Side-chain changes in an antibody Fv modelled against a Xenorhabdus DUF2622 protein

Target, a DUF2622 domain-containing protein from Xenorhabdus: MASYLIRVELYGTGSDGYEKLHKRMTANQFSQSIRFPNGKWHRLPSGTYIGSSSMESIELAEKIRSMATPFSNKDPSIFVCTYSNWSASLYPEKQHTESGSGE

Starting Fv, numbered sequentially along each chain (H: marks heavy-chain residues and L: light-chain residues; target residues have no prefix): VH: QVQLQQSGSELVRPGASVKLSCKASGYTFTDYAIHWVKQRPGQGLEWIGTIILKPLQIYYDEKFKNKATLTVDTSSSTAFMQLSSLTSEDSAVYFCTRNFDEDDSVVIFAYWGQGTLVTVSA VL: QAVVTQESALTTSPGETVTLTCRSSTGAVTTSNYPNWVQEKPDHFFTGLIGDTSFRFPGVPARFSGSLIGHKAALTITGAQTEDESVYFCALSIGLTIVFGGGTKLTVL

Here is the predicted structure of the unmutated complex.
Amino acid sequence: MASYLIRVELYGTGSDGYEKLHKRMTANQFSQSIRFPNGKWHRLPSGTYIGSSSMESIELAEKIRSMATPFSNKDPSIFVCTYSNWSASLYPEKQHTESGSGE
Amino acid sequence: QVQLQQSGSELVRPGASVKLSCKASGYTFTDYAIHWVKQRPGQGLEWIGTIILKPLQIYYDEKFKNKATLTVDTSSSTAFMQLSSLTSEDSAVYFCTRNFDEDDSVVIFAYWGQGTLVTVSA
Amino acid sequence: QAVVTQESALTTSPGETVTLTCRSSTGAVTTSNYPNWVQEKPDHFFTGLIGDTSFRFPGVPARFSGSLIGHKAALTITGAQTEDESVYFCALSIGLTIVFGGGTKLTVL
Repeated sequence: MASYLIRVELYGTGSDGYEKLHKRMTANQFSQSIRFPNGKWHRLPSGTYIGSSSMESIELAEKIRSMATPFSNKDPSIFVCTYSNWSASLYPEKQHTESGSGE
Repeated sequence: QVQLQQSGSELVRPGASVKLSCKASGYTFTDYAIHWVKQRPGQGLEWIGTIILKPLQIYYDEKFKNKATLTVDTSSSTAFMQLSSLTSEDSAVYFCTRNFDEDDSVVIFAYWGQGTLVTVSA
Repeated sequence: QAVVTQESALTTSPGETVTLTCRSSTGAVTTSNYPNWVQEKPDHFFTGLIGDTSFRFPGVPARFSGSLIGHKAALTITGAQTEDESVYFCALSIGLTIVFGGGTKLTVL
């Protein structure tokens, strides 16, 4: 079981293609968000996903290509790597409350 | 009720390693993060790092990247922190602590273990 | 490299309102720093008090409240009691780190 970063670029499509890809990736347990140390979810850049898999990277890349191909006018670009040491500057998924507002 | 039971005091030599334990009970261990915090006498608190189990993500403060190693054993509901290459600067009380909510941590340091004293003696 | 700064010591009296503050060297404290407050009682007895600026951890007395005041996170004790004599730490999320303040020793006389 390894932690994977997956980057997908679709060609000749608008936001609809990426939205469909996103739904399919989520259904396969790949998230477009990552947790920061405080436990809060933060959104990864467009076409970027994380998840865990027991597949080798070559098998996973082939699975992702199969999932992404219907949404791209030519073969999509797929990059898959394991990750362990990373840094990020990302927006949180949820909006913050105003100062002085209770939750 | 949530409990974090930490291992007993350690007296160790400079250059050695020590592995501290934090046994969790009263909740589903894998649903929450465990944070580790250092307190030296008169020095306040330092965040060492965090291990999140869903998904597995491990964070260290820069000062502790080459000092601390965080692991878990899910079968025993136990978190561990190994401290390596010990010096007198590592003499402190070390705490494990758990966040309040599993999904969106509001209170980051909600429940605390009792602490483990580590004394590095020349 | 962020430094989080708190008053080192404050003195109050039973029944008075006291406010502890928490500032960051990186700029104004906002809700995006997710201010947290922790209480240390004698013999290293720690408990969470406040998270996400103002959320009170269940079981914490209602006299404790969290807010943002100016450029700082604030912990206010409205009607301080002698049992509130403790050390109070704030913690701020800054990027991929969590940084504690130096702690405020509150004395209630």

All structures and changes in binding described here were predicted computationally, and none was confirmed by measurement.

1. Under H:N99E, in CDR-H3, the predicted interface became stronger than that of the starting design. H:Asn99 had made no consistent contact with the target, whereas the longer, negatively charged glutamate formed a salt bridge with Arg35. The binder also shifted on the target. H:Lys54, H:Pro55 and H:Glu102 lost their contacts with Arg35, while H:Val106 settled against Gly39 and Lys40, and the backbone of H:Asp104 hydrogen-bonded to Lys40. The new charge pair was the likeliest source of the gain, although the shift may have contributed. This variant became the template, the best design so far, on which the next change was made.

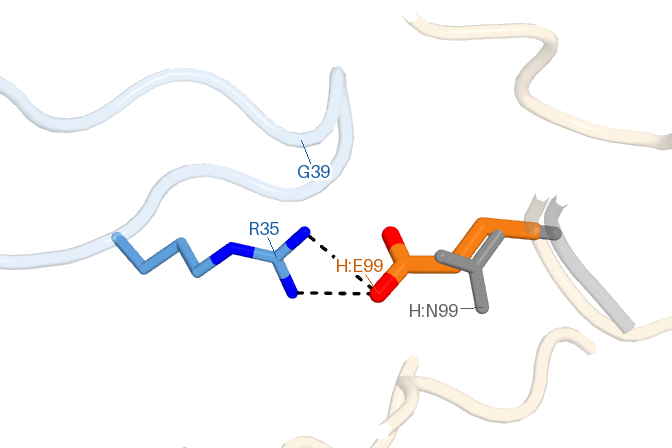
H:N99E is shown near target Arg35 and Gly39, with the old side chain gray, the new one orange and the target's residues blue. Each close-up shows one of several predicted models, with close polar atoms joined by dashes; the text goes by what most predictions agree on, which may be fewer bonds.

2. For the H:I52V variant, in CDR-H2, the computed verdict was an improved binder. Isoleucine and valine both rested against Arg35, so the contact at the changed position did not explain the result. Nearby, H:Gln57 gave up its hydrogen bond to the Arg35 backbone and instead lay against Tyr83 and hydrogen-bonded to it. Removing a methylene group may have let the loop settle differently. The change was kept in the template.

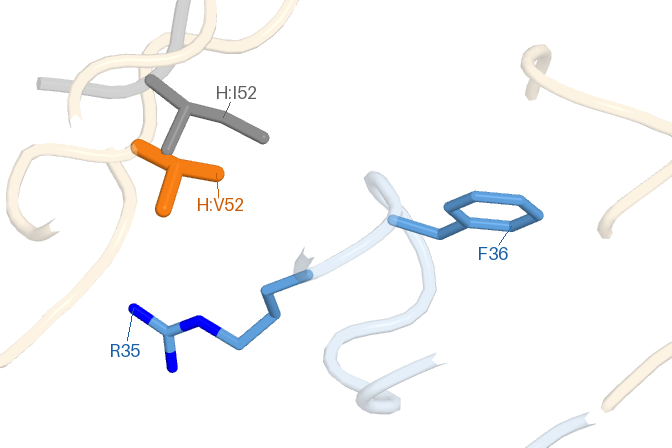
H:I52V is shown with target Arg35 and Phe36.

3. The predicted outcome for H:I108H, in CDR-H3, was a large loss relative to the template. H:Ile108 had rested against Asn38. With histidine there, the binder could not be placed on the target with confidence, so no new contacts could be assigned. A polar imidazole may have been poorly suited to a site that had held a hydrophobic side chain, but this remained conjecture. The template kept isoleucine.

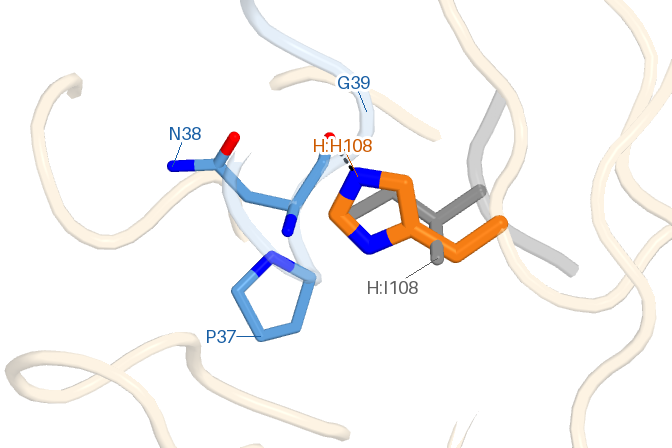
H:I108H is shown with target Pro37, Asn38 and Gly39.

4. H:Y59E, in CDR-H2, was predicted to be strongly unfavorable for binding. The tyrosine had hydrogen-bonded to the backbone of Arg35 and lain against Pro37 and Trp86. Glutamate retained only the Pro37 contact, and H:Gln57 moved from Tyr83 back to the Arg35 backbone. The tyrosine had apparently done two jobs, covering nonpolar surface with its ring and reaching the main chain with its hydroxyl. A carboxylate was a poor substitute and formed no salt bridge with Arg35 in return. The change was discarded.

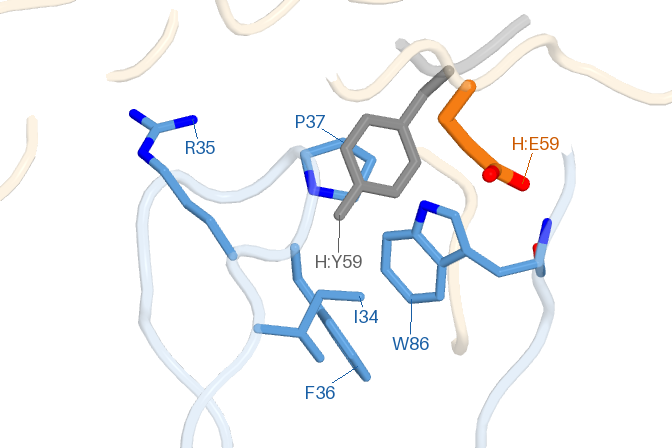
H:Y59E is shown with target Ile34, Arg35, Phe36, Pro37 and Trp86.

5. With H:A33Y, in CDR-H1, the modelled interface became weaker. The alanine had only grazed Arg35. Tyrosine pressed against both Arg35 and Gly39 and hydrogen-bonded to the Gly39 backbone, but the salt bridge between H:Glu99 and Arg35 disappeared. The ring probably crowded the space in which those charges met, so that its added contacts cost a more valuable one. Alanine stayed in the template.

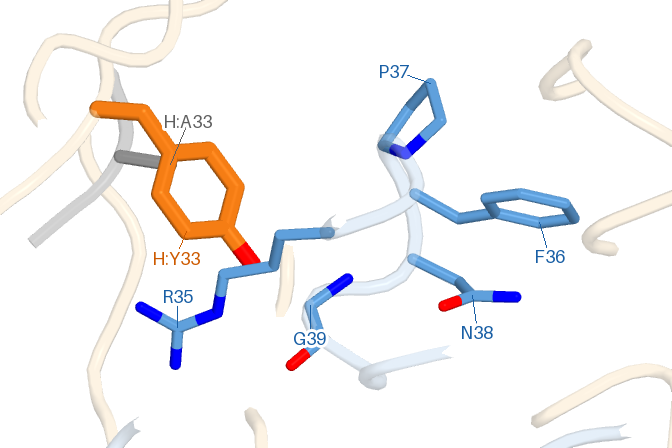
H:A33Y is shown with the target segment from Arg35 to Gly39.

6. The H:D104R variant, in CDR-H3, was predicted to be an impaired binder. The main-chain hydrogen bond from this position to Lys40 survived, but the bond to the His96 backbone was exchanged for one to the Lys94 backbone. In CDR-H2, H:Pro55 lost Trp41 and gained Gly51, and H:Gln57 lost its hydrogen bond to Tyr83. Placing a positive charge near Lys40 and Lys94 plausibly carried an electrostatic penalty. The template was unchanged.

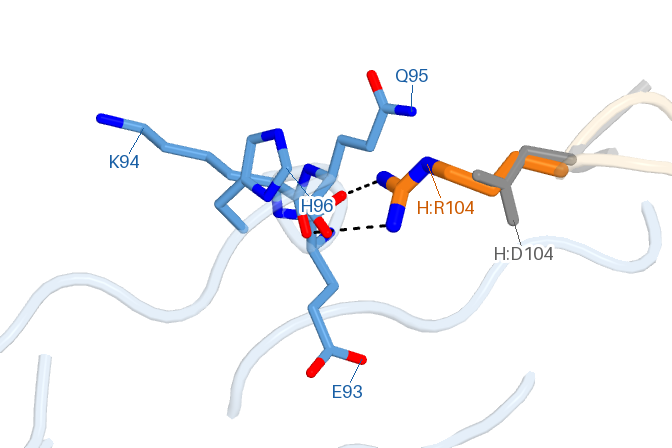
H:D104R is shown with target Glu93, Lys94, Gln95 and His96.

7. Compared with the template, H:V52F produced a loss in predicted binding. Where valine had touched only Arg35, phenylalanine reached Phe36 and Pro37 as well. Its neighbors fared less well: H:Thr50 lost Pro37, H:Pro55 lost Trp41, and H:Gln57 no longer hydrogen-bonded to Tyr83. Valine had now outperformed both isoleucine and phenylalanine, which suggested that a small side chain here left the rest of CDR-H2 room to fit. Valine was retained.

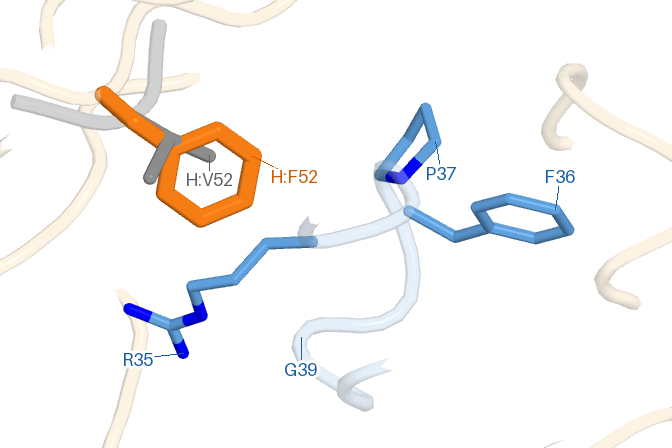
H:V52F is shown with target Arg35, Phe36, Pro37 and Gly39.

8. H:V106Y, in CDR-H3, was neutral for predicted binding. Valine had lain against Gly39 and Lys40. Tyrosine kept Gly39, exchanged Lys40 for Asn38 and added a hydrogen bond to Arg35. The position evidently had room for a ring, but the new interactions seemed only to offset what was given up. The change was not carried forward.

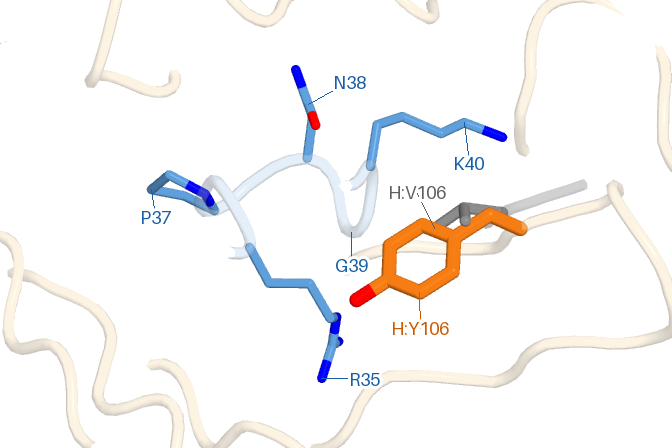
H:V106Y is shown with target Arg35 and the segment from Pro37 to Lys40.

9. Under L:L96N, in CDR-L3, the interface was predicted to weaken. The leucine had fitted against Phe36, Trp86 and Ser87. Asparagine kept the aromatic contacts and hydrogen-bonded to the Trp86 backbone, but lost Ser87. Elsewhere, H:Gln57 left Tyr83 for Ile50 and the Arg35 backbone, and the main chain of H:Leu56 bonded to Ser52. An amide must shed water to lie against aromatic rings, and the new hydrogen bond probably did not repay that cost. The template kept leucine.

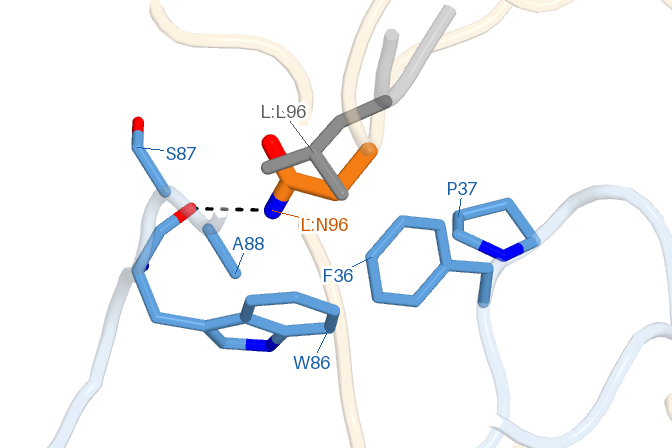
L:L96N is shown with target Phe36, Pro37, Trp86, Ser87 and Ala88.

10. For L:D52K, in CDR-L2, the computed verdict was a severely impaired binder. The aspartate had formed a salt bridge with Lys40, whereas lysine found no lasting partner. The backbone hydrogen bond from H:Asp104 to Lys40 was also lost, and CDR-H2 rearranged, releasing Tyr83 and picking up contacts with Gly51, Ser52 and the Arg35 backbone. Reversing the charge most likely turned attraction to Lys40 into repulsion and disturbed the contacts around it. The variant was set aside.

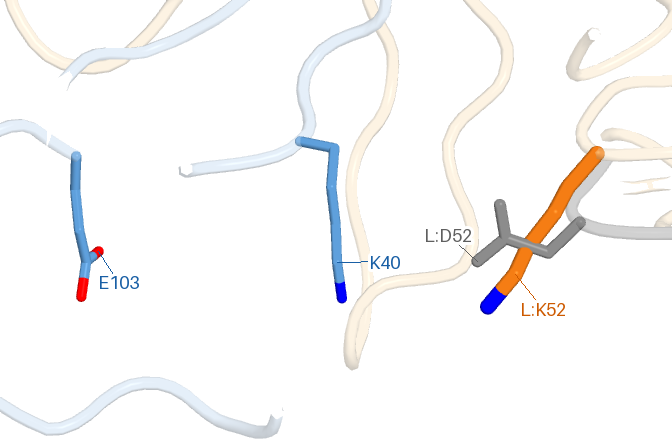
L:D52K is shown with target Lys40 and Glu103.

11. The binding outcome for H:Q57L, in CDR-H2, was a predicted gain over the template. Glutamine had touched Tyr83 and Trp86 and hydrogen-bonded to Tyr83. Leucine could not make that bond, but it kept both aromatic contacts and reached Ile34 and Ile50 too. The backbone of H:Leu56 now bonded to Tyr83, and L:Ile98 gained Asn38, while H:Val52 lost touch with Arg35. The surrounding target residues formed a largely hydrophobic patch, which probably suited leucine better than an amide that had switched partners from one variant to another. This variant became the new template.

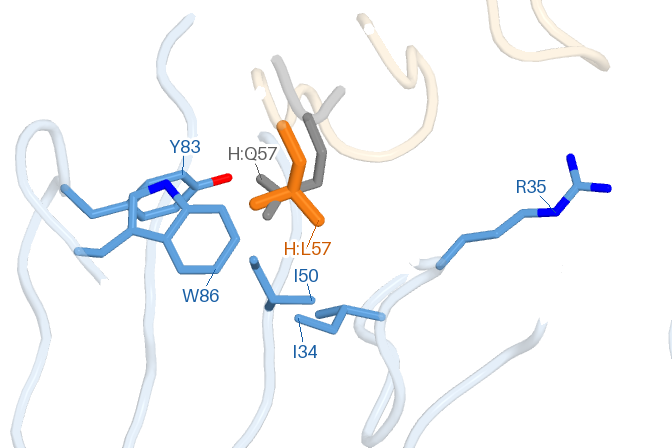
H:Q57L is shown with target Ile34, Arg35, Ile50, Tyr83 and Trp86.

12. H:D31N, in CDR-H1, was predicted to be neutral for binding. Aspartate and asparagine alike made only marginal contact with Arg35. Removing a negative charge seemed to matter little when it lay at the edge of the interface and had no salt bridge to lose. The template kept aspartate.

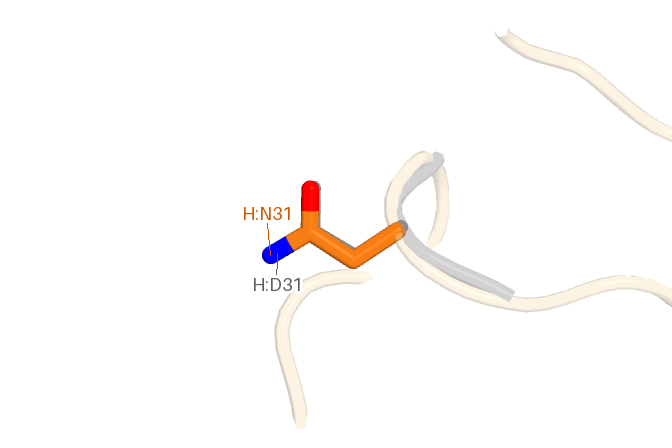
H:D31N is shown alone, with no target residue close enough to be drawn.

13. With H:I108Y, the modelled interface became neither stronger nor weaker. Tyrosine lay against Asn38 as isoleucine had, although L:Ile98 lost its contact with that residue. Since this larger ring was tolerated, bulk alone could not account for the result with histidine. The position more plausibly needed a substantial nonpolar surface, which isoleucine and tyrosine both supplied. Isoleucine was retained.

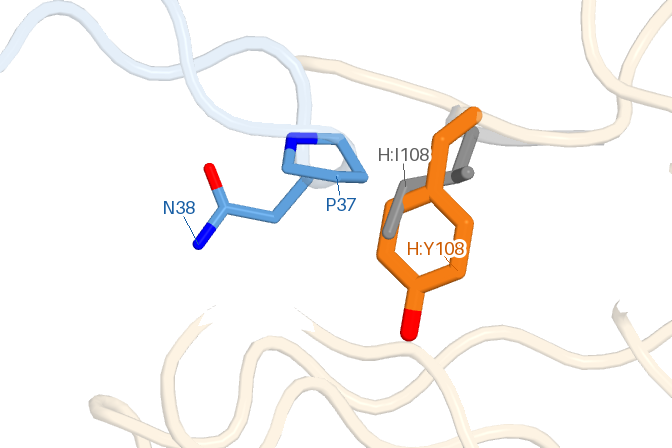
H:I108Y is shown with target Pro37 and Asn38.

14. The H:D101E variant, in CDR-H3, emerged as an equivalent binder in the prediction. In the template, H:Asp101 formed a salt bridge with Arg35, and glutamate preserved it. The pairing apparently tolerated either side-chain length, and the extra reach brought no benefit. The template was unchanged.

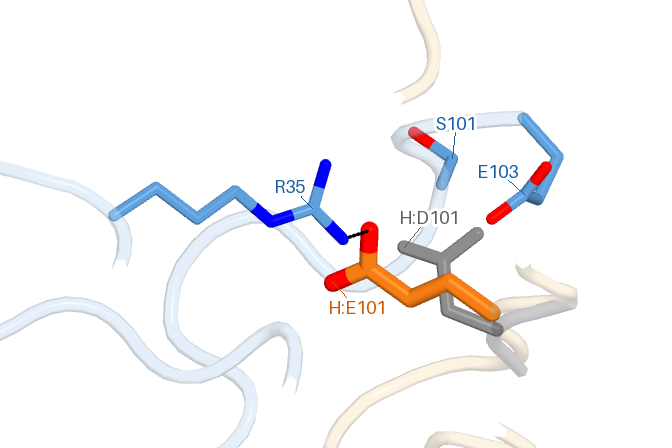
H:D101E is shown with target Arg35, Ser101 and Glu103.

15. For H:L56V, in CDR-H2, the predicted outcome was essentially a tie with the template. The backbone hydrogen bond to Tyr83 persisted and was joined by one to Ser3. Because this position engaged the target through its main chain, the choice between these aliphatic side chains probably mattered little. Leucine stayed in place.

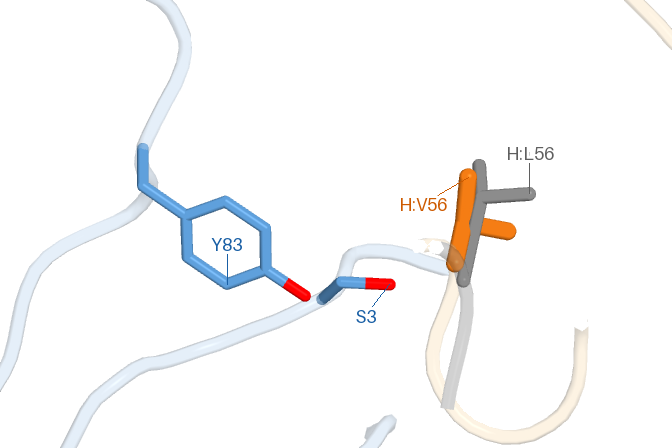
H:L56V is shown with target Ser3 and Tyr83.

16. L:Y34K, in CDR-L1, was unfavorable for predicted binding. The tyrosine had rested against both Asn38 and Lys40. Lysine kept the Asn38 contact but brought its positive charge close to that of Lys40, and L:Ile98 lost contact with Asn38. Repulsion, together with the loss of a ring against the lysine's hydrocarbon chain, was the likely cause. The change was discarded.

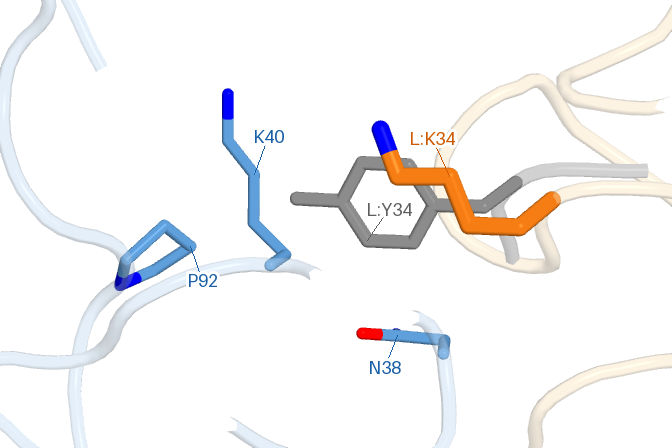
L:Y34K is shown with target Asn38, Lys40 and Pro92.

17. Under H:P55H, in CDR-H2, the computed interface became weaker. Proline had touched Ile50. Histidine kept that contact, added Gly51 and made backbone hydrogen bonds to Ser3 and Tyr83. H:Lys54 and H:Asp103 also gained Trp41, and the H:Glu102 backbone bonded to Arg35. Against these gains, the H:Asp101 salt bridge with Arg35, the H:Leu56 bond to Tyr83 and the H:Val106 contact with Gly39 were all lost. Proline restricts the main chain and may have held the loop in a shape that suited the wider interface. It remained in the template.

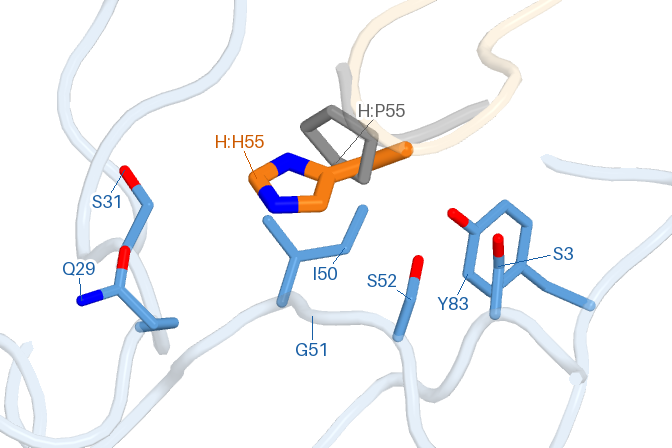
H:P55H is shown with target residues including Ser3, Ile50, Gly51 and Tyr83.

The best design overall was variant 11, which combined H:N99E, H:I52V and H:Q57L. It was predicted to bind far better than the starting Fv, and its interface was modelled with confidence.

Final sequence: VH: QVQLQQSGSELVRPGASVKLSCKASGYTFTDYAIHWVKQRPGQGLEWIGTIVLKPLLIYYDEKFKNKATLTVDTSSSTAFMQLSSLTSEDSAVYFCTREFDEDDSVVIFAYWGQGTLVTVSA VL: QAVVTQESALTTSPGETVTLTCRSSTGAVTTSNYPNWVQEKPDHFFTGLIGDTSFRFPGVPARFSGSLIGHKAALTITGAQTEDESVYFCALSIGLTIVFGGGTKLTVL

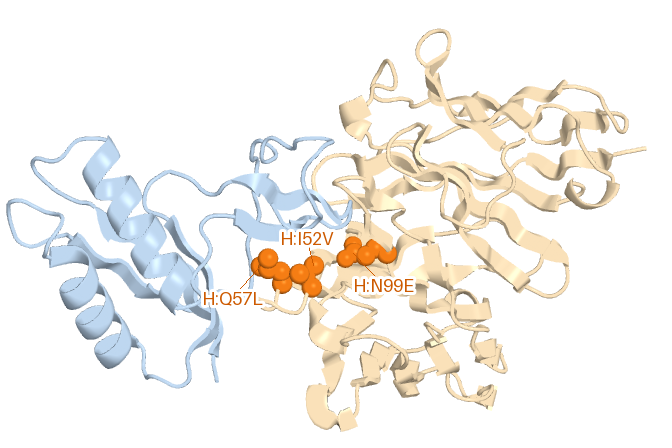
The whole final complex is shown with the target pale blue, the binder pale orange and the side chains that differ from the start as orange spheres.

Taken together, the predictions favored a binder that met the target's Arg35–Lys40 segment with acids and covered the adjoining hydrophobic surface. Arg35 paired with H:Glu99 and with either acid at H:101, while Lys40 paired with L:Asp52. The patch formed by Ile34, Phe36, Ile50, Tyr83 and Trp86 favored leucine over an amide at both H:57 and L:96. H:Tyr59 supplied a ring for Pro37 and Trp86 and a hydroxyl for the Arg35 backbone. Asn38 accepted isoleucine or tyrosine at H:108. Small side chains at H:33 and H:52, and proline at H:55, appeared to let these contacts form, while H:31, H:56 and H:106 tolerated the changes tried.

The predictions disfavored positive charge around Lys40 (at L:34, L:52 or H:104), histidine at H:108, and polar replacements on the hydrophobic patch. They also disfavored larger side chains that gained contacts of their own by displacing those of their neighbors, particularly the salt bridges to Arg35.